Scientist: The target is methylated-DNA--[protein]-cysteine S-methyltransferase from Bacteroidota, possibly a single domain of it: MFSSCVPSPAGYFVAESDGKSLSRCYFSDTAPVGVSDPFTEQAAHWFRLYLTDPGTPLPHFELPAASDFSKLVWRALLRIPPGGSTTYLSLARQLGGNQYSRAVGAAVGANPLLVLIPCHRVIGSDGSLTGYAGGIHRKEWLLAHEGLISGVQPSLFPGS

The starting design is a 70-residue minibinder: SKKYSFDPNDNESLLQVLKAVAEESEEGKELLQEFQAFMADIGMFSAQERRAFFESLIADLEKVIARLEQ

Colleague: Every structure and outcome here is a computed prediction, and none is a laboratory measurement.

Scientist: What does L31F do, in the binder's second helix?

Colleague: Predicted affinity increases. Leucine only grazes the target's R102, and phenylalanine does the same, so the contacts don't explain the gain. The larger ring might improve packing within the binder, but that is a guess. This variant becomes the working design.

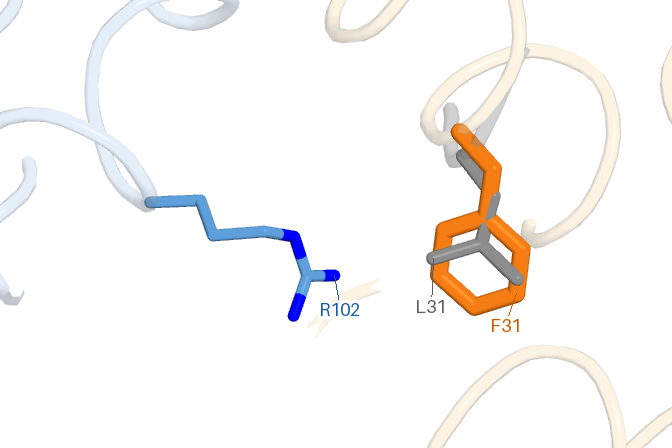
L31F beside the target's R102, with the old side chain in gray, the new one in orange and the target in blue. In every panel, a dashed line is a polar contact in that particular model; the text counts only contacts that most of the models share.

Scientist: And L57I, in the third helix?

Colleague: That variant is predicted to bind more weakly. Both side chains pack against the target's R102, whose long stem offers a surface for nonpolar groups. Isoleucine is the same size as leucine but branches next to the backbone, which may fit that surface less well or suit the helix less. L57 stays.

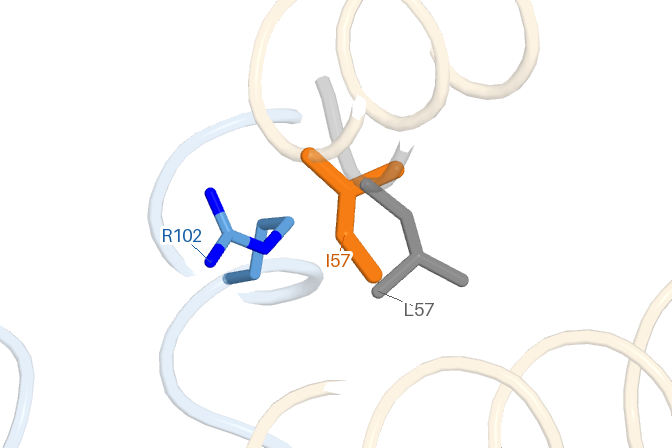
L57I shown with the target's R102.

Scientist: What happens with E34A, in the second helix?

Colleague: Predicted affinity decreases sharply. The binder's E34 lies against the target's Q99 and R102 and forms a salt bridge with that arginine. With alanine, the complex can no longer be modelled with confidence. The change removes both the negative charge and most of the side chain's reach, and either could matter. The working design keeps E34.

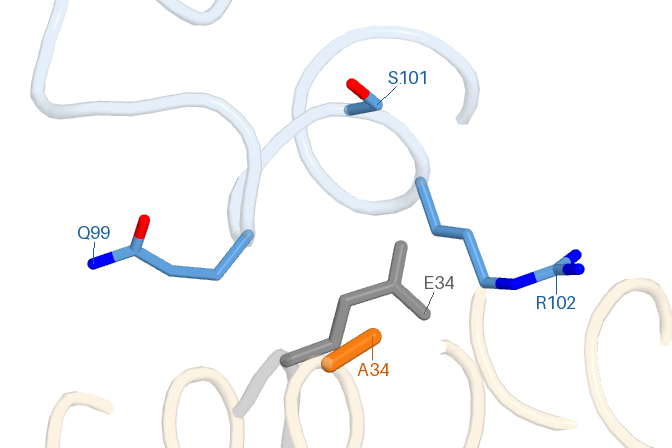
E34A near the target's Q99, S101 and R102.

Scientist: How does A52W fare, in the third helix?

Colleague: It is predicted to bind more weakly. Alanine just brushes the target's A106, while tryptophan packs against it. Added contact is not automatically useful: the bulky ring may make it harder for the helix to settle against the target. The change is dropped.

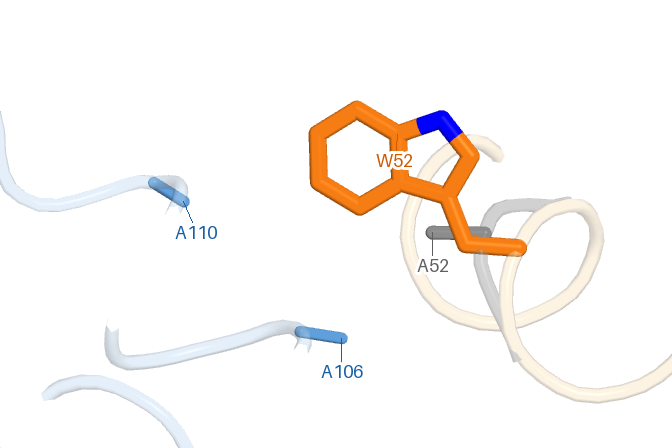
A52W with the target's A106 and A110.

Scientist: What about the next residue along, with F53Q?

Colleague: There is a large decrease in predicted affinity. The binder's F53 rests on the target's R102 and A103, and the glutamine variant has no reliable placement on the target. An aromatic ring can cover both an arginine side chain and an alanine methyl group, which a narrower, polar side chain probably cannot. F53 is retained.

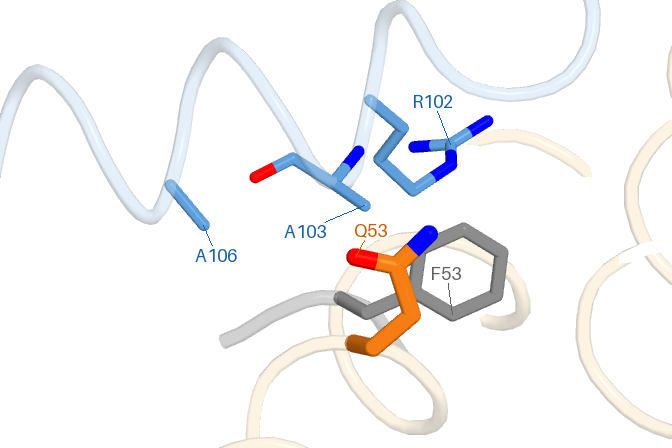
F53Q alongside the target's R102, A103 and A106.

Scientist: What does I42P do, in the loop between the second and third helices?

Colleague: The variant is predicted to bind more tightly. Neither isoleucine nor proline makes lasting contact with the target, but things move elsewhere. The binder's A52 now packs on the target's A106, and the binder's D41 loses its hydrogen bond to the target's Y100. Proline restricts the backbone, so it may shape the loop in a way that seats the binder better. The working design is now L31F/I42P.

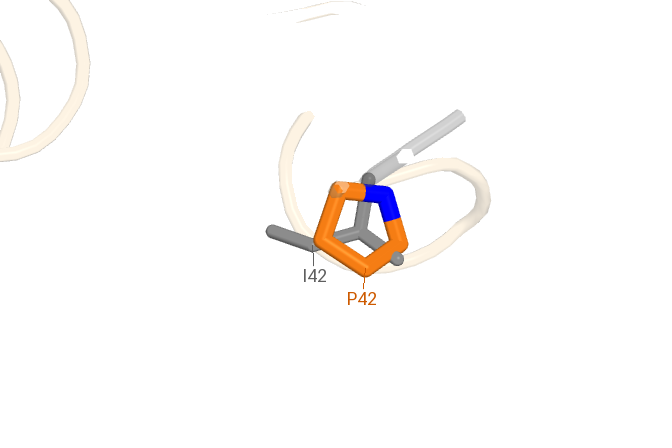
I42P, with no target residue near enough to be drawn.

Scientist: How does L57I behave with that proline present?

Colleague: Predicted affinity decreases again. Isoleucine still lies against the target's R102, as leucine does, so the contacts alone don't separate them. Seeing the same result with both loops suggests a local preference for leucine's shape. L57 remains.

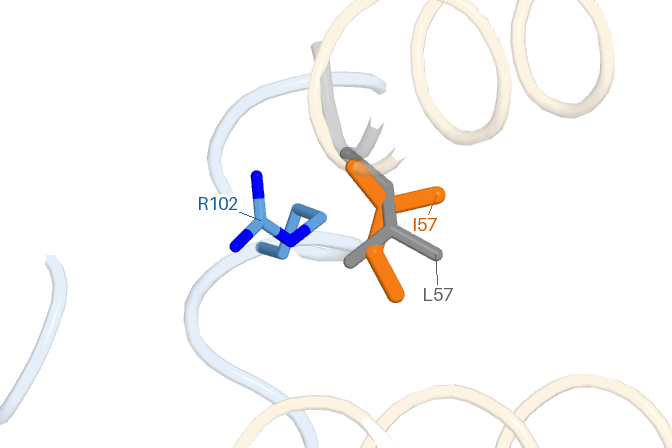
L57I in the proline-containing design, with the target's R102.

Scientist: And F38W, in the second helix?

Colleague: It is predicted to bind much more weakly. The binder's F38 packs against the target's A103, whereas tryptophan leaves the binder's position uncertain. Both are aromatic, but the larger double ring may not fit between the binder's own side chains and the target helix. The working design keeps phenylalanine.

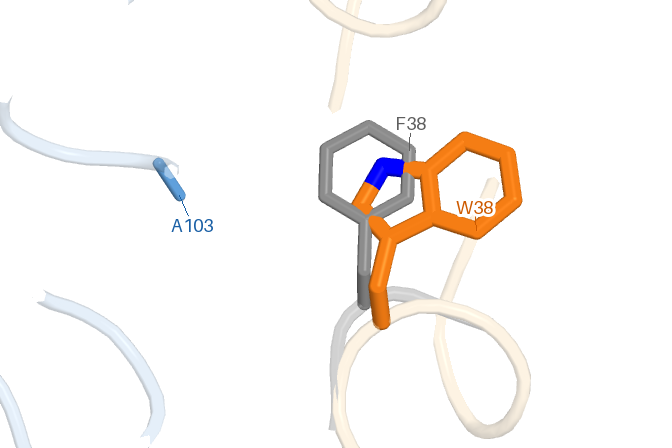
F38W next to the target's A103.

Scientist: What comes of M44I, in the loop?

Colleague: Predicted affinity decreases. In the working design, the binder's M44 packs on the target's F69, and their backbones share a hydrogen bond. Isoleucine keeps the packing but loses the bond. Its branch near the backbone may hold the loop slightly differently, where flexible methionine allows both interactions. M44 stays.

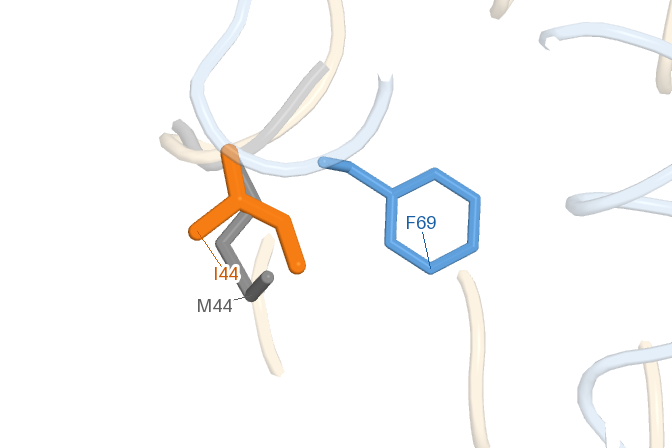
M44I with the target's F69.

Scientist: What does L57K do?

Colleague: That variant is predicted to bind far more weakly. Leucine's packing against the target's R102 gives way to a model with no dependable binding arrangement. Lysine would bring a positive charge close to the arginine and remove a compact nonpolar surface, both plausible costs. It is not carried forward.

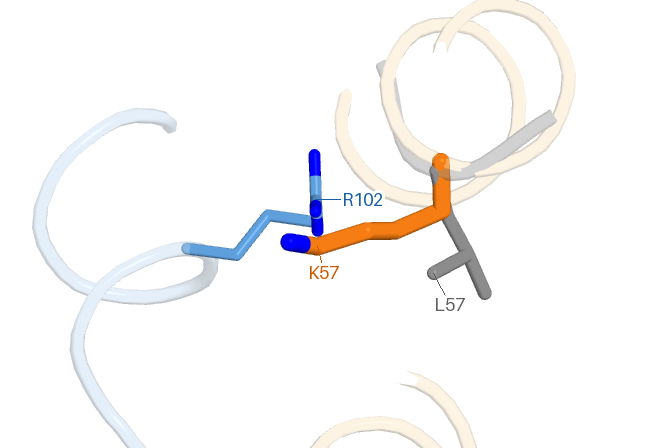
L57K laid onto the earlier design's pose, with the target's R102.

Scientist: And D60K, farther along the third helix?

Colleague: Predicted affinity decreases steeply. The binder's D60 forms a salt bridge with the target's R102, and with lysine no convincing complex emerges. Reversing the charge would turn attraction into repulsion. Together with E34A, this suggests that both acidic partners of the arginine matter, though this variant can't separate the lost bridge from the added positive charge. D60 is kept.

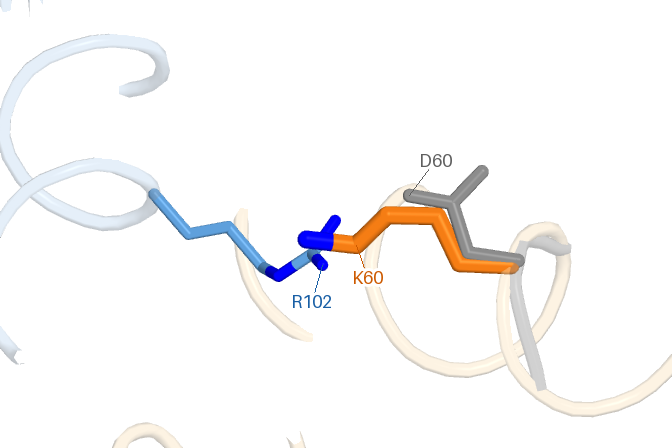
D60K superimposed on the earlier design's pose, with the target's R102.

Scientist: How about F53M?

Colleague: It is predicted to bind much more weakly. Methionine still packs on the target's A103 but loses phenylalanine's contact with R102, and the binder's A52 no longer packs on the target's A106. Since polar glutamine and nonpolar methionine both do badly here, being hydrophobic seems insufficient. The broad, flat ring is probably what suits this spot, and F53 remains.

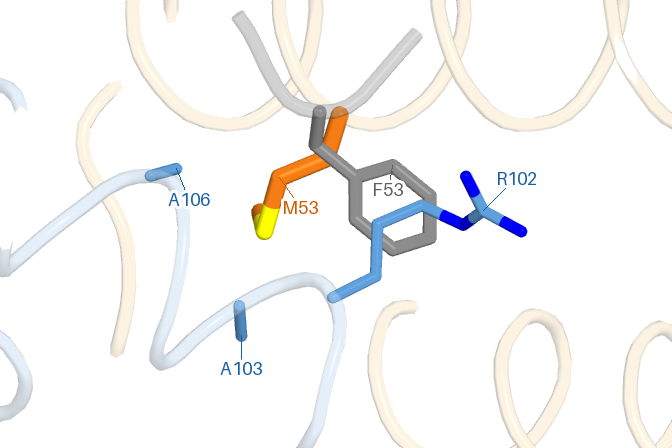
F53M among the target's R102, A103 and A106.

Scientist: What happens with F45L, in the loop?

Colleague: Predicted affinity increases substantially. Leucine packs on the target's F69 and A103, just as phenylalanine does, but the surrounding contacts rearrange. The binder's M44 gains packing on the target's Y100, and the binder's E49 gains packing on the target's A110. Meanwhile, that glutamate loses its hydrogen bond to the target's S67, and the binder's F38 and A52 stop packing on the target's A103 and A106, respectively.

The smaller side chain may let the loop and third helix settle into a better fit, although no single new contact can be given the credit. The working design becomes L31F/I42P/F45L.

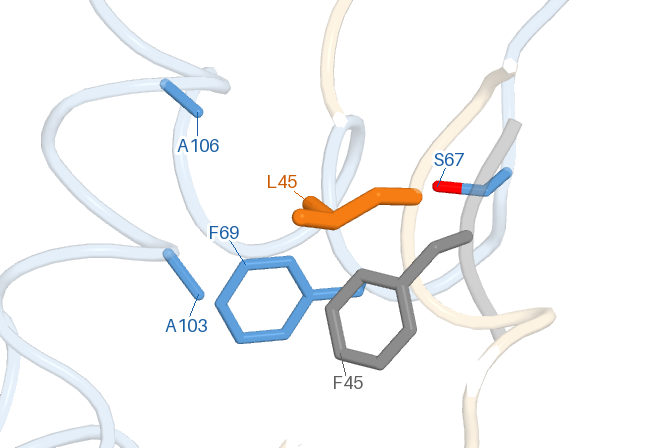
F45L with the target's S67, F69, A103 and A106.

Scientist: What does L57W do on that design?

Colleague: The variant is predicted to bind far more weakly. Leucine sits against the target's R102, but tryptophan yields no trustworthy pose. Aromatic rings can stack well on arginine, yet this one may simply lack room. With isoleucine, lysine and tryptophan all falling short, the position appears to need leucine's size, shape and lack of charge together. L57 stays.

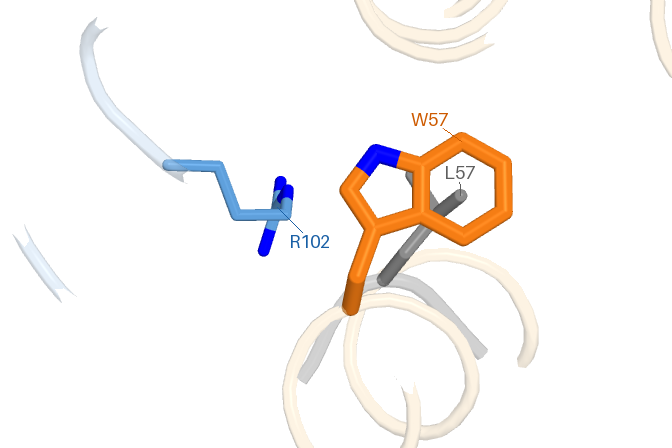
L57W placed onto the earlier design's pose, with the target's R102.

Scientist: And A52S?

Colleague: Predicted affinity is essentially unchanged. Alanine and serine each make only glancing contact with the target's A106. A small side chain seems to be tolerated with or without a hydroxyl group. The working design keeps alanine.

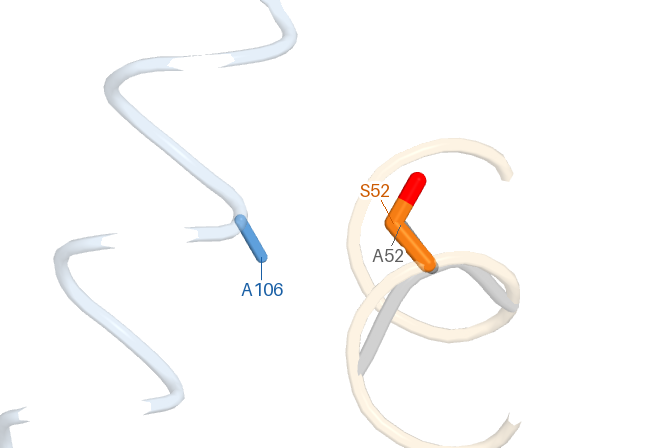
A52S beside the target's A106.

Scientist: What about A52M?

Colleague: Predicted affinity decreases greatly. Where alanine skims the target's A106, methionine packs on R102, A103 and A106, and the binder shifts on the target. The binder's F38 picks up packing on the target's Q99, D41 a backbone hydrogen bond to that glutamine, and M44 packing on the target's L72. However, the binder's E34 loses its packing on the target's Q99 and R102, and M44 loses a backbone hydrogen bond to the target's S67.

The longer side chain appears to win its contacts by displacing a better arrangement. That fits a preference for small residues here, given that serine is neutral and tryptophan also unfavorable. A52 is retained.

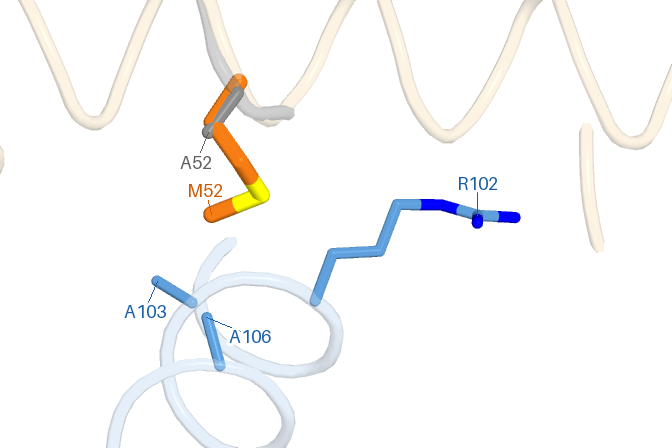
A52M with the target's R102, A103 and A106, the old binder laid onto the new pose.

Scientist: Which design comes out best overall?

Colleague: It is L31F/I42P/F45L, which is predicted to bind much more tightly than the starting design and has a confidently modelled interface. Its sequence is: SKKYSFDPNDNESLLQVLKAVAEESEEGKEFLQEFQAFMADPGMLSAQERRAFFESLIADLEKVIARLEQ

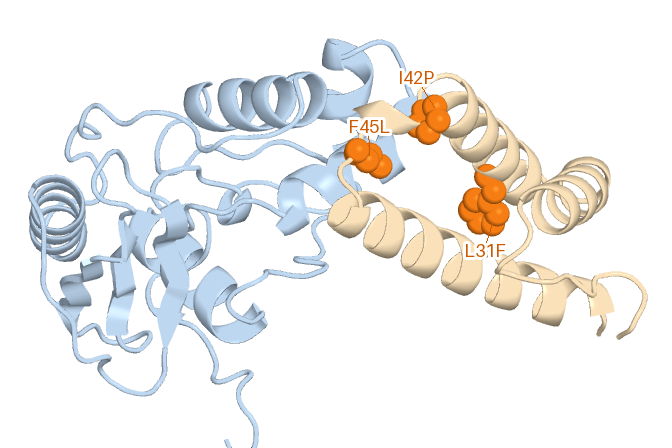
The whole final complex, with the target in pale blue, the binder in pale orange and the side chains that differ from the start as orange spheres.

Scientist: So what does this target want from a binder?

Colleague: The predictions favor a binder built around the target's R102. They call for acidic side chains at binder positions 34 and 60 to form salt bridges with it, and for phenylalanine at 53 and leucine at 57 to pack against it, with the ring also covering the target's A103. The binder's S56 hydrogen-bonds to the arginine too, though no variant tests it.

At the target's F69, the predictions favor flexible methionine at binder position 44, which also reaches the target's Y100, and leucine over phenylalanine at 45, which also meets the target's A103. The binder's A37 rests on the target's Q99, while the binder's E49 hydrogen-bonds to the target's S70 and packs on A106 and A110; neither binder position is varied. Phenylalanine at 31 and proline at 42 raise predicted affinity with little or no direct contact.

The predictions argue against removing the acidic groups, placing positive charge near the target's R102, or giving up the ring at binder position 53. They also disfavor isoleucine at 44 or 57, tryptophan at 38 or 57, and large side chains at 52, where alanine or serine is enough.